# An antibody Fv against ribosomal protein S17

A phenylalanine stands on one of the strands at this site, offering an aromatic face beside a leucine from near the start of the chain. The target is 30S ribosomal protein S17 from Katanobacteria, and the binder is an antibody Fv. Every structure and binding outcome here is a computed prediction, not a measurement.

Target sequence: MTTSKLVAKVISTKMTKTVVVAVETPKRHPLYGKFSRNTKKLKAHTDIQLVAGDMVEITSSKPFGKTVYFRVVRKVN

Starting Fv: VH: QVQLVQSGAEVKKPGSSVKVSCKASGGSFRNNDIGWVRQAPGQGLEWMGVIIPLVDIIDYPQRFQGRVTITADESTATAYMELRSLRSDDTAVYYCARTDPELESASPFAYWGQGTLVTVSS VL: DIQMTQSPSSLSASVGDRVTITCRASDMNSYFLNWYQHKPGEAPKLLIYSASKLHTGVPSRFSGSGSGTDFTLTINNLQPEDFATYYCQQYMMTLASFGGGTKVEIK

Modelled complex:
């Protein structure tokens, strides 16, 4: 099993034992210079109760050519 | 043990570009964040950006937007940092660095390349 | 972008001394706060991560503490090999910055 680690922010808890998390990157809107953020959204399995806004450490168990399956390891706050 | 080996020193003229390579050995290439840091003479460490191969993310701090391009070639386990429109104050040692997923944190850069001196002079 | 303020910028100390270095950062979880040692001609070396966790192989005379905006690196019983520049650093979801560094010099 190949180990990975990422930090992401919980953005949705609507699903049973699954959260949607985002890796946020700071970007300005290309027009008018307004602040915006690009996000990469991922699904992760969780056995931990979470709410939107929580920061979490996630890991992956399948890096080779398949849809990557993420799992919440812990809340970082 | 993970090792990061960088390309050799370069001397460049103002207005040109430089592309520094960073070859990783040991461990899976996709499982680690690869960051780039530089140090100009007499200065501190300065963040230049990161590639996160696992989720296909590349990002740079605002001061380097438009001048830096970070890429990776997974088949050769090599990351690249290209800095364009070089100026004399871009003279620095450039480092690649890598996270370690076996640590209890996703944040620290545990492995560092040996550094690449880039000298920009007329 | 995020500013990290280290103090002092330099200090002189003798072997055996206790040295304290501070880092002030805005709006940051201690999970993301790391300390590095950097000697001329060498790559930076990770000392402390998550504000207080010792990296493998780092002597126990190094310790880190703090939360919120104020963080501290302490070196007890300073040794000849500890004369170096020390940096605090934060890295969170592609955002990173380093403190200005603290040069620890032999008295």
């Amino acid at each position: 099993m190949t180990t990975s680690k990422l930090v992401a922010k919980v953005i949705s808890t609507k699903m049973t034992k699954t959260v949607v998390v985002a890796v946020e990157t700071p970007k300005r809107h290309p027009l008018y210079g307004k602040f915006s953020r690009n996000t990469k959204k991922l699904k992760a399995h969780t056995d931990i109760q979470l709410v939107a806004g929580d920061m979490v450490e996630i890991t992956s168990s399948k890096p080779f050519g398949k849809t990557v399956y993420f799992r919440v390891v812990r809340k970082v706050n | 043990q993970v090792q990061l080996v960088q390309s050799g020193a370069e001397v460049k003229k103002p207005g040109s570009s430089v592309k520094v390579s960073c070859k990783a050995s040991g461990g899976s290439f996709r499982n680690n964040d690869i960051g780039w840091v530089r140090q100009a003479p007499g200065q501190g460490l300065e963040w230049m950006g990161v590639i996160i191969p696992l989720v296909d993310i590349i990002d740079y701090p605002q001061r380097f937007q438009g001048r830096v391009t970070i890429t990776a070639d997974e088949s050769t386990a090599t990351a690249y940092m290209e800095l364009r429109s070089l100026r004399s104050d871009d003279t620095a040692v450039y480092y690649c660095a890598r996270t370690d997923p076996e640590l209890e944190s996703a944040s620290p850069f545990a492995y560092w390349g040996q550094g690449t001196l880039v000298t920009v002079s007329s | 972008d995020i500013q990290m303020t280290q103090s002092p910028s330099s200090l002189s100390a003798s072997v055996g001394d206790r040295v304290t270095i501070t880092c002030r950062a805005s709006d940051m979880n201690s999970y993301f706060l790391n300390w590095y040692q950097h000697k001329p001609g060498e790559a930076p070396k990770l000392l402390i991560y998550s504000a207080s966790k010792l990296h493998t192989g780092v002597p126990s005379r190094f310790s880190g503490s703090g939360s919120g905006t104020d963080f501290t690196l302490t070196i007890n019983n300073l040794q000849p090999e500890d004369f170096a520049t020390y940096y605090c650093q934060q890295y969170m979801m592609t955002l990173a910055s380093f403190g200005g560094g603290t040069k620890v010099e032999i008295k």

H: and L: mark the binder's heavy and light chains, each numbered sequentially. Unprefixed residues, such as that phenylalanine, F70, belong to the target. Each variant is compared with the reference, the best design so far.

## Loops around L6 and V7

What are H:I52L, L:F32L and L:T94S together likely to do to binding? H:I52 grazes L6, L:F32 rests on V7, and L:T94 meets T25.

Prediction: Likely diminish it greatly. No reliable pose emerges, so contacts cannot identify the cause. The starting design remains the reference.

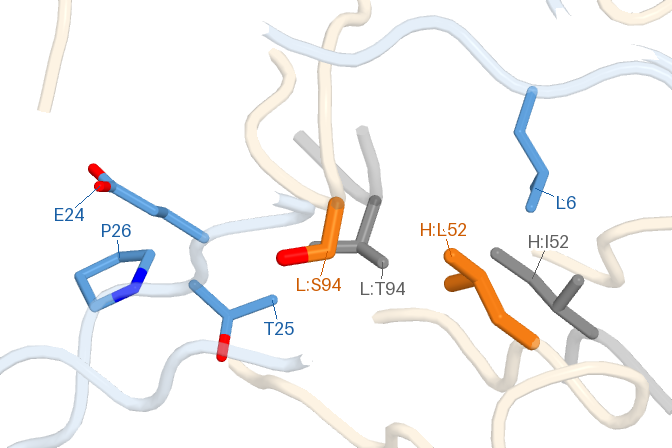
L:T94S and H:I52L near L6, T25 and P26, with old side chains gray, new ones orange and target residues blue. Each close-up shows one of several predicted models, with close polar atoms joined by dashes; the text follows the consensus of the predictions, so the two can differ.

Would H:N31D, H:L54Y and H:V55I strengthen the binder's grip? H:N31 touches T3 and S4 and hydrogen-bonds to the T3 backbone. H:L54 and H:V55 both contact L6, reaching F70 and L42 respectively.

Prediction: No, the modelled grip is far weaker, and the variant is dropped. Its placement is too uncertain to single out any mutation.

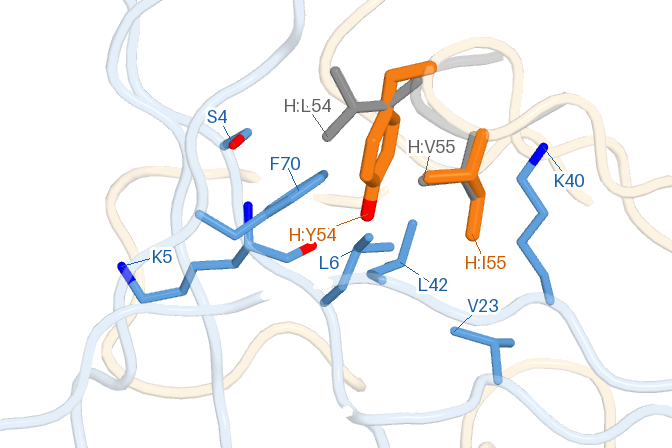
H:V55I and H:L54Y, overlaid on the earlier pose, near L6, L42 and F70.

Which way do H:D33H, H:P53L and H:L54Y shift affinity? H:D33 brushes L6, H:P53 has no steady target contact, and H:L54 lies against L6 and F70.

Prediction: Upward; affinity likely rises, and this becomes the reference. H:H33 packs against L6 and hydrogen-bonds to the K5 backbone. H:Y54 meets T3 and F70 and bonds to the S4 backbone, while H:L53 makes no steady contact. H:N31 trades its bond to T3 for one to S4, which H:N32 also engages.

Polar rings may suit this mix of exposed backbone and nonpolar side chains, but no mutation can take sole credit. Tyrosine at H:54 evidently does not cause the previous collapse by itself.

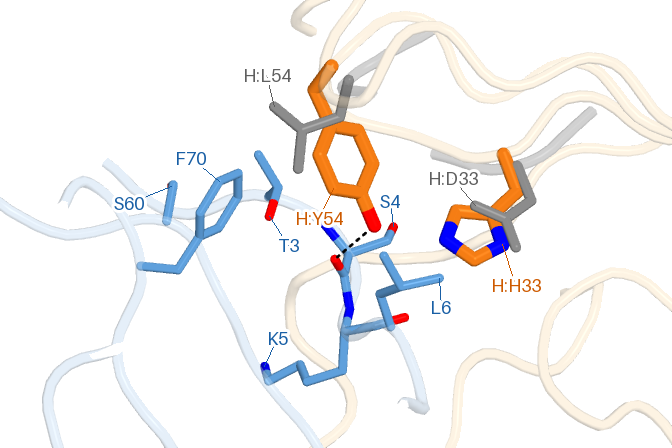
H:L54Y and H:D33H beside T3, S4, K5, L6 and F70.

## The flanks at K40, E57 and R74

True or false: H:I57M would boost affinity? This CDR-H2 isoleucine sits against V23 and K40.

Prediction: False; expected affinity stays level, and the reference stands. Methionine keeps both contacts, suggesting that either nonpolar shape can cover the valine and the lysine's hydrocarbon stem.

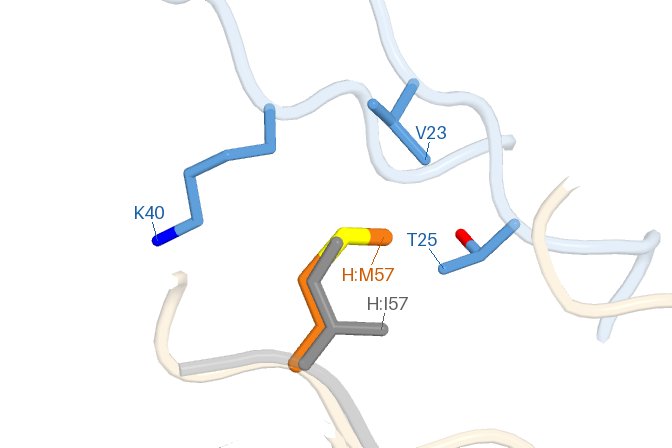
H:I57M beside V23, T25 and K40.

How are H:E104D, L:Y31W and L:M92F likely to affect binding? H:E104 bonds through its backbone to R74. L:Y31 hydrogen-bonds to E57 and lies against E57, R74 and V76, while L:M92 touches M55.

Prediction: Likely very little, so none is kept. H:D104 forms a salt bridge with R74, L:W31 settles on V76 and N77, and L:F92 loses M55. Gains may offset losses, or these contacts may contribute little.

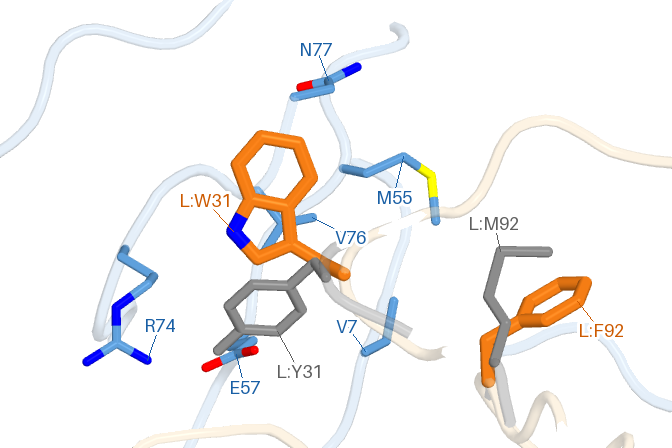
L:Y31W and L:M92F near M55, E57, V76 and N77.

Would L:Y31K alone tighten the grip? It replaces the CDR-L1 tyrosine that spans E57, R74 and V76.

Prediction: No, computed binding stays roughly where it was, and the reference holds. Lysine only skims V76 and forms no salt bridge with E57. The ring and its hydrogen bond appear dispensable.

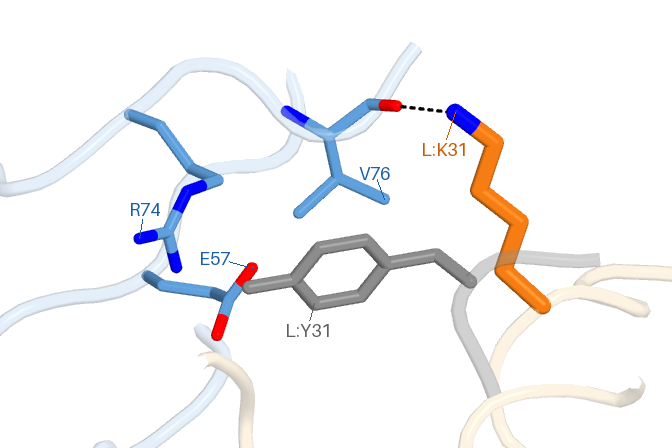
L:Y31K near E57, R74 and V76.

In which direction do H:H33N, H:E104P and L:M92Y move affinity? H:H33 engages the K5 backbone and L6, H:E104 bonds to R74, and L:M92 meets M55.

Prediction: Neither direction; affinity is likely unchanged, so the variant is set aside. H:N33 and H:P104 barely reach the target, while L:Y92 retains M55. The lost hydrogen bonds seem to cost little in this combination.

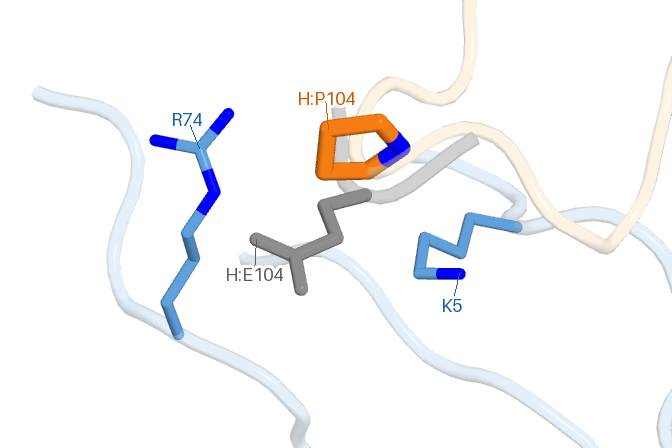
H:E104P near K5 and R74.

True or false: H:H33N, H:Y54L and H:E104D would raise affinity? H:H33 contacts K5 and L6, H:Y54 contacts T3, S4 and F70, and H:E104 bonds to R74.

Prediction: False; modelled affinity stays level, and the reference is unchanged. H:L54 returns to L6 and F70, the other two make only glancing contact, and H:N31 and H:N32 lose their bonds to S4. The contacts do not explain this tolerance. Neither ring seems essential, which leaves a contribution from the retained H:L53 possible but unproven.

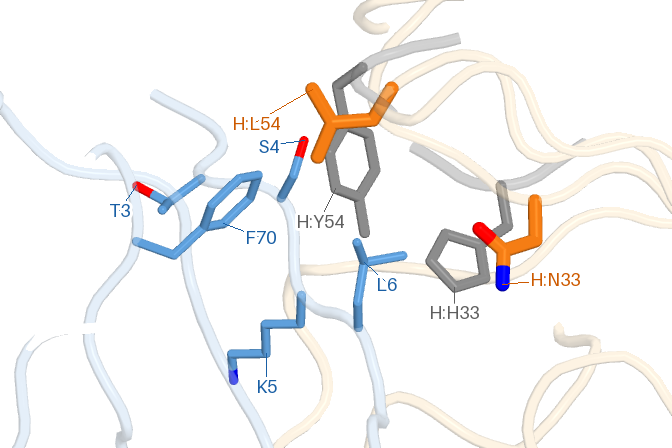
H:Y54L and H:H33N near S4, K5, L6 and F70.

## The CDR3 loops and their neighbours

What is H:A106G likely to do to binding? The backbone of this CDR-H3 alanine hydrogen-bonds to E57.

Prediction: Likely enhance it, and this is the new reference. Glycine keeps that bond, L:M93 gains contact with E24, and L:Y31 loses its bond to E57. Removing the methyl group may relieve crowding or let the loop bend more comfortably, though the contacts alone do not establish why.

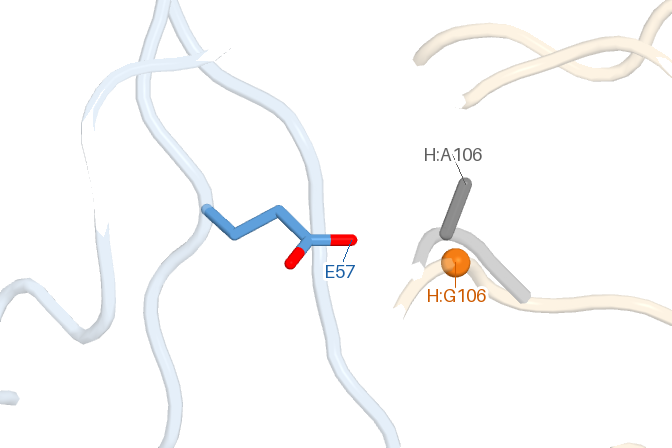
H:A106G beside E57.

Would H:I52P, H:L103R and L:F32S strengthen the hold on the target? H:I52 brushes L6, H:L103 bonds through its backbone to K5, and L:F32 covers V7 and V76.

Prediction: No, the computed hold is far weaker, with no trustworthy pose, and the variant is discarded. Proline could distort CDR-H2, arginine could repel K5, or serine could uncover the valines. These possibilities cannot be separated.

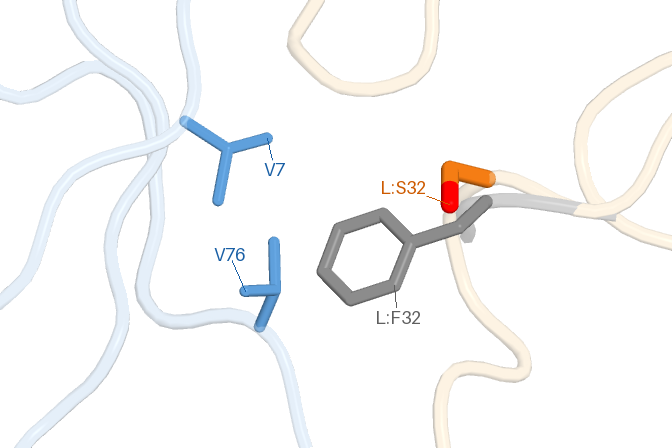
L:F32S, overlaid on the earlier pose, near V7 and V76.

Which way does L:L95S shift affinity? This CDR-L3 leucine leans on P26.

Prediction: Neither way; affinity is likely unchanged, and leucine stays. Serine lets go of P26, and H:S107 loses a bond to the K5 backbone. The P26 contact is probably peripheral.

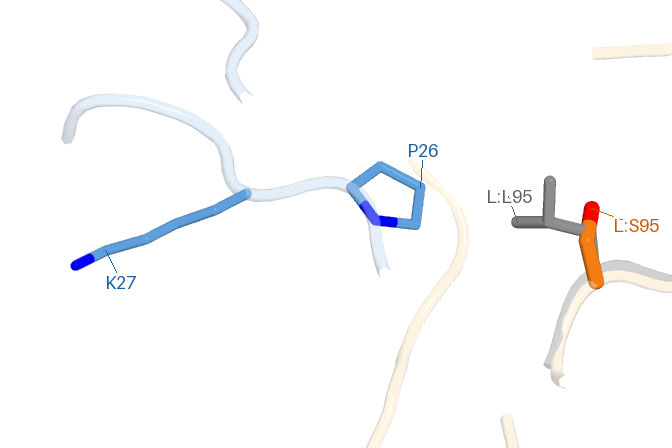
L:L95S near P26 and K27.

True or false: H:G106E would boost affinity? The glycine's backbone bonds to E57.

Prediction: False; expected affinity goes down, so glycine stays. The backbone bond survives, but L:M93 loses A8 and L:L95 loses P26. Added bulk and a negative charge near E57 are plausible causes, consistent with glycine also outperforming alanine.

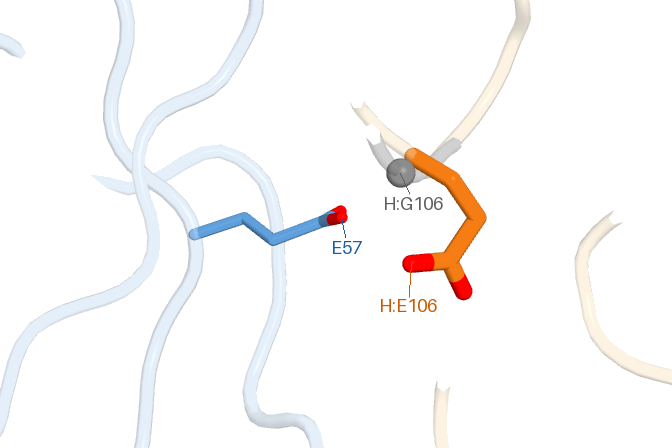
H:G106E beside E57.

## CDR-H2, from K40 to F70

What effect is H:I57D likely to have on binding? The isoleucine covers V23 and K40.

Prediction: Likely diminish it, so the mutation is rejected. Aspartate hardly reaches either residue and makes no salt bridge with K40. Since methionine is tolerated, nonpolar coverage seems to matter more here than opposite charge.

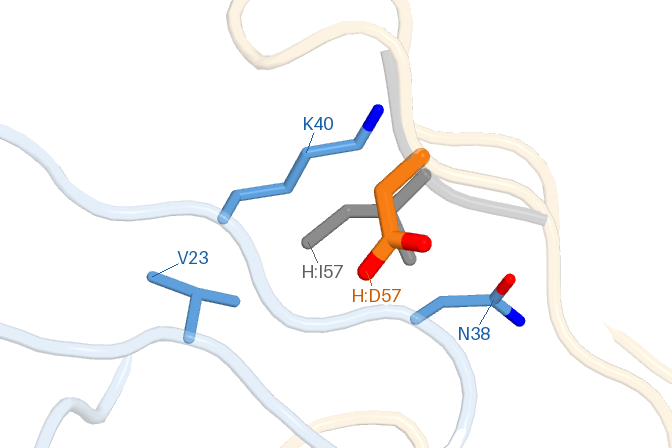
H:I57D near V23, N38 and K40.

Would H:Y54L, H:I58T and H:P101V improve the grip? H:Y54 lies on T3, L6 and F70 and bonds to the S4 backbone. H:I58 has no steady contact, while H:P101 touches T3 and bonds through its backbone to K5.

Prediction: No, the modelled grip weakens greatly, and the reference stays. H:L54 keeps only F70, H:T58 grazes T25, and H:V101 touches T3 and S4 without the K5 bond. H:N31, H:N32 and H:T99 lose their bonds to S4. Leucine at H:54 is tolerated in an earlier variant, so altered loop shape from the other mutations, or from the combination, is a plausible cause.

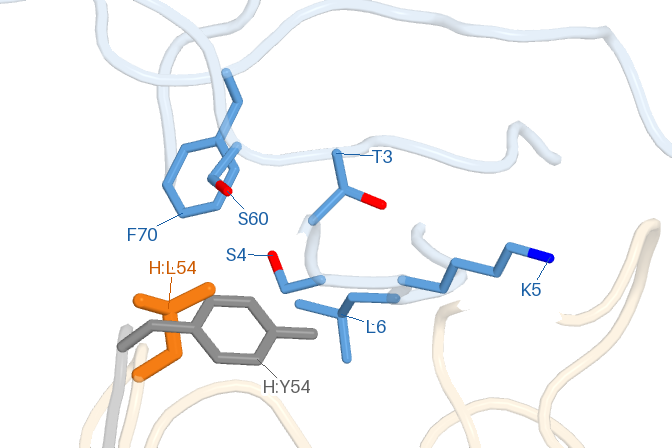
H:Y54L near T3, S4, L6 and F70.

In which direction does H:D56S move affinity? The aspartate only skims K40.

Prediction: Neither direction; affinity is likely unchanged, and the mutation is not kept. Serine is just as marginal, suggesting that the charge contributes little.

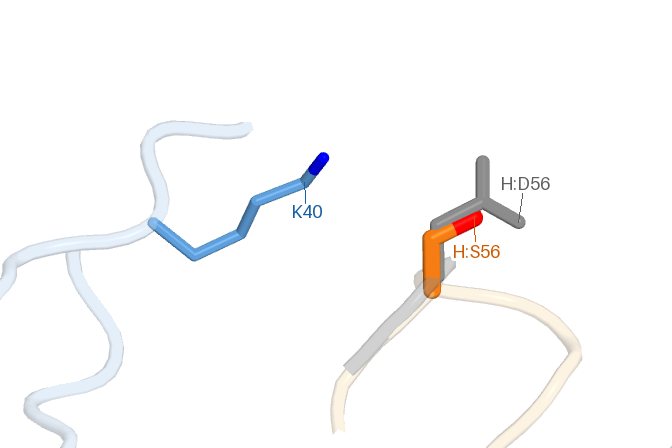
H:D56S near K40.

## The whole interface

The best design carries H:D33H, H:P53L, H:L54Y and H:A106G. It is predicted to bind far better than the start, with moderate confidence in the modelled interface.

Final Fv: VH: QVQLVQSGAEVKKPGSSVKVSCKASGGSFRNNHIGWVRQAPGQGLEWMGVIILYVDIIDYPQRFQGRVTITADESTATAYMELRSLRSDDTAVYYCARTDPELESGSPFAYWGQGTLVTVSS VL: DIQMTQSPSSLSASVGDRVTITCRASDMNSYFLNWYQHKPGEAPKLLIYSASKLHTGVPSRFSGSGSGTDFTLTINNLQPEDFATYYCQQYMMTLASFGGGTKVEIK

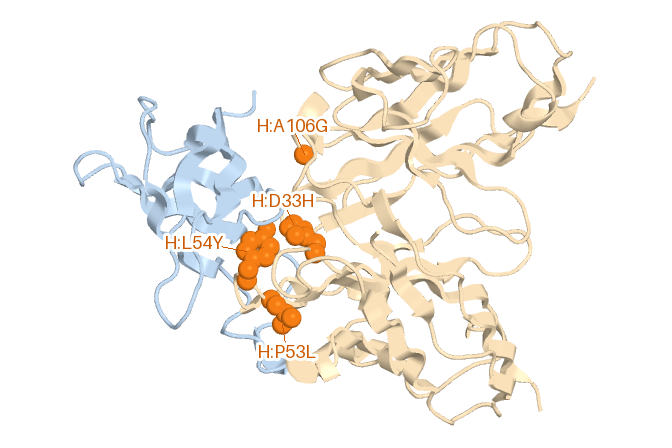
The final complex, with the target pale blue, the binder pale orange and side chains that differ from the start as orange spheres.

The predictions favor a binder that follows the target's N-terminal stretch, offering hydrogen bonds to S4 and K5 from H:N31, H:N32, H:H33, H:Y54 and CDR-H3, though some of these bonds can be spared. Nonpolar side chains cover the surface alongside: H:Y54 and H:V55 on L6 and F70, L:F32 on V7 and V76, and L:M93 on V7, A8, V23 and M55.

The clearest predicted preferences are glycine at H:106, beside E57, and isoleucine or methionine at H:57, over V23 and K40. Acidic side chains are best avoided at both. L:31, L:92, L:95, H:56 and H:104 appear more forgiving. Changes at H:I52, L:F32, H:P101 and H:L103, among others, occur only in combinations predicted to bind far worse, so they call for caution, although their individual effects remain unknown.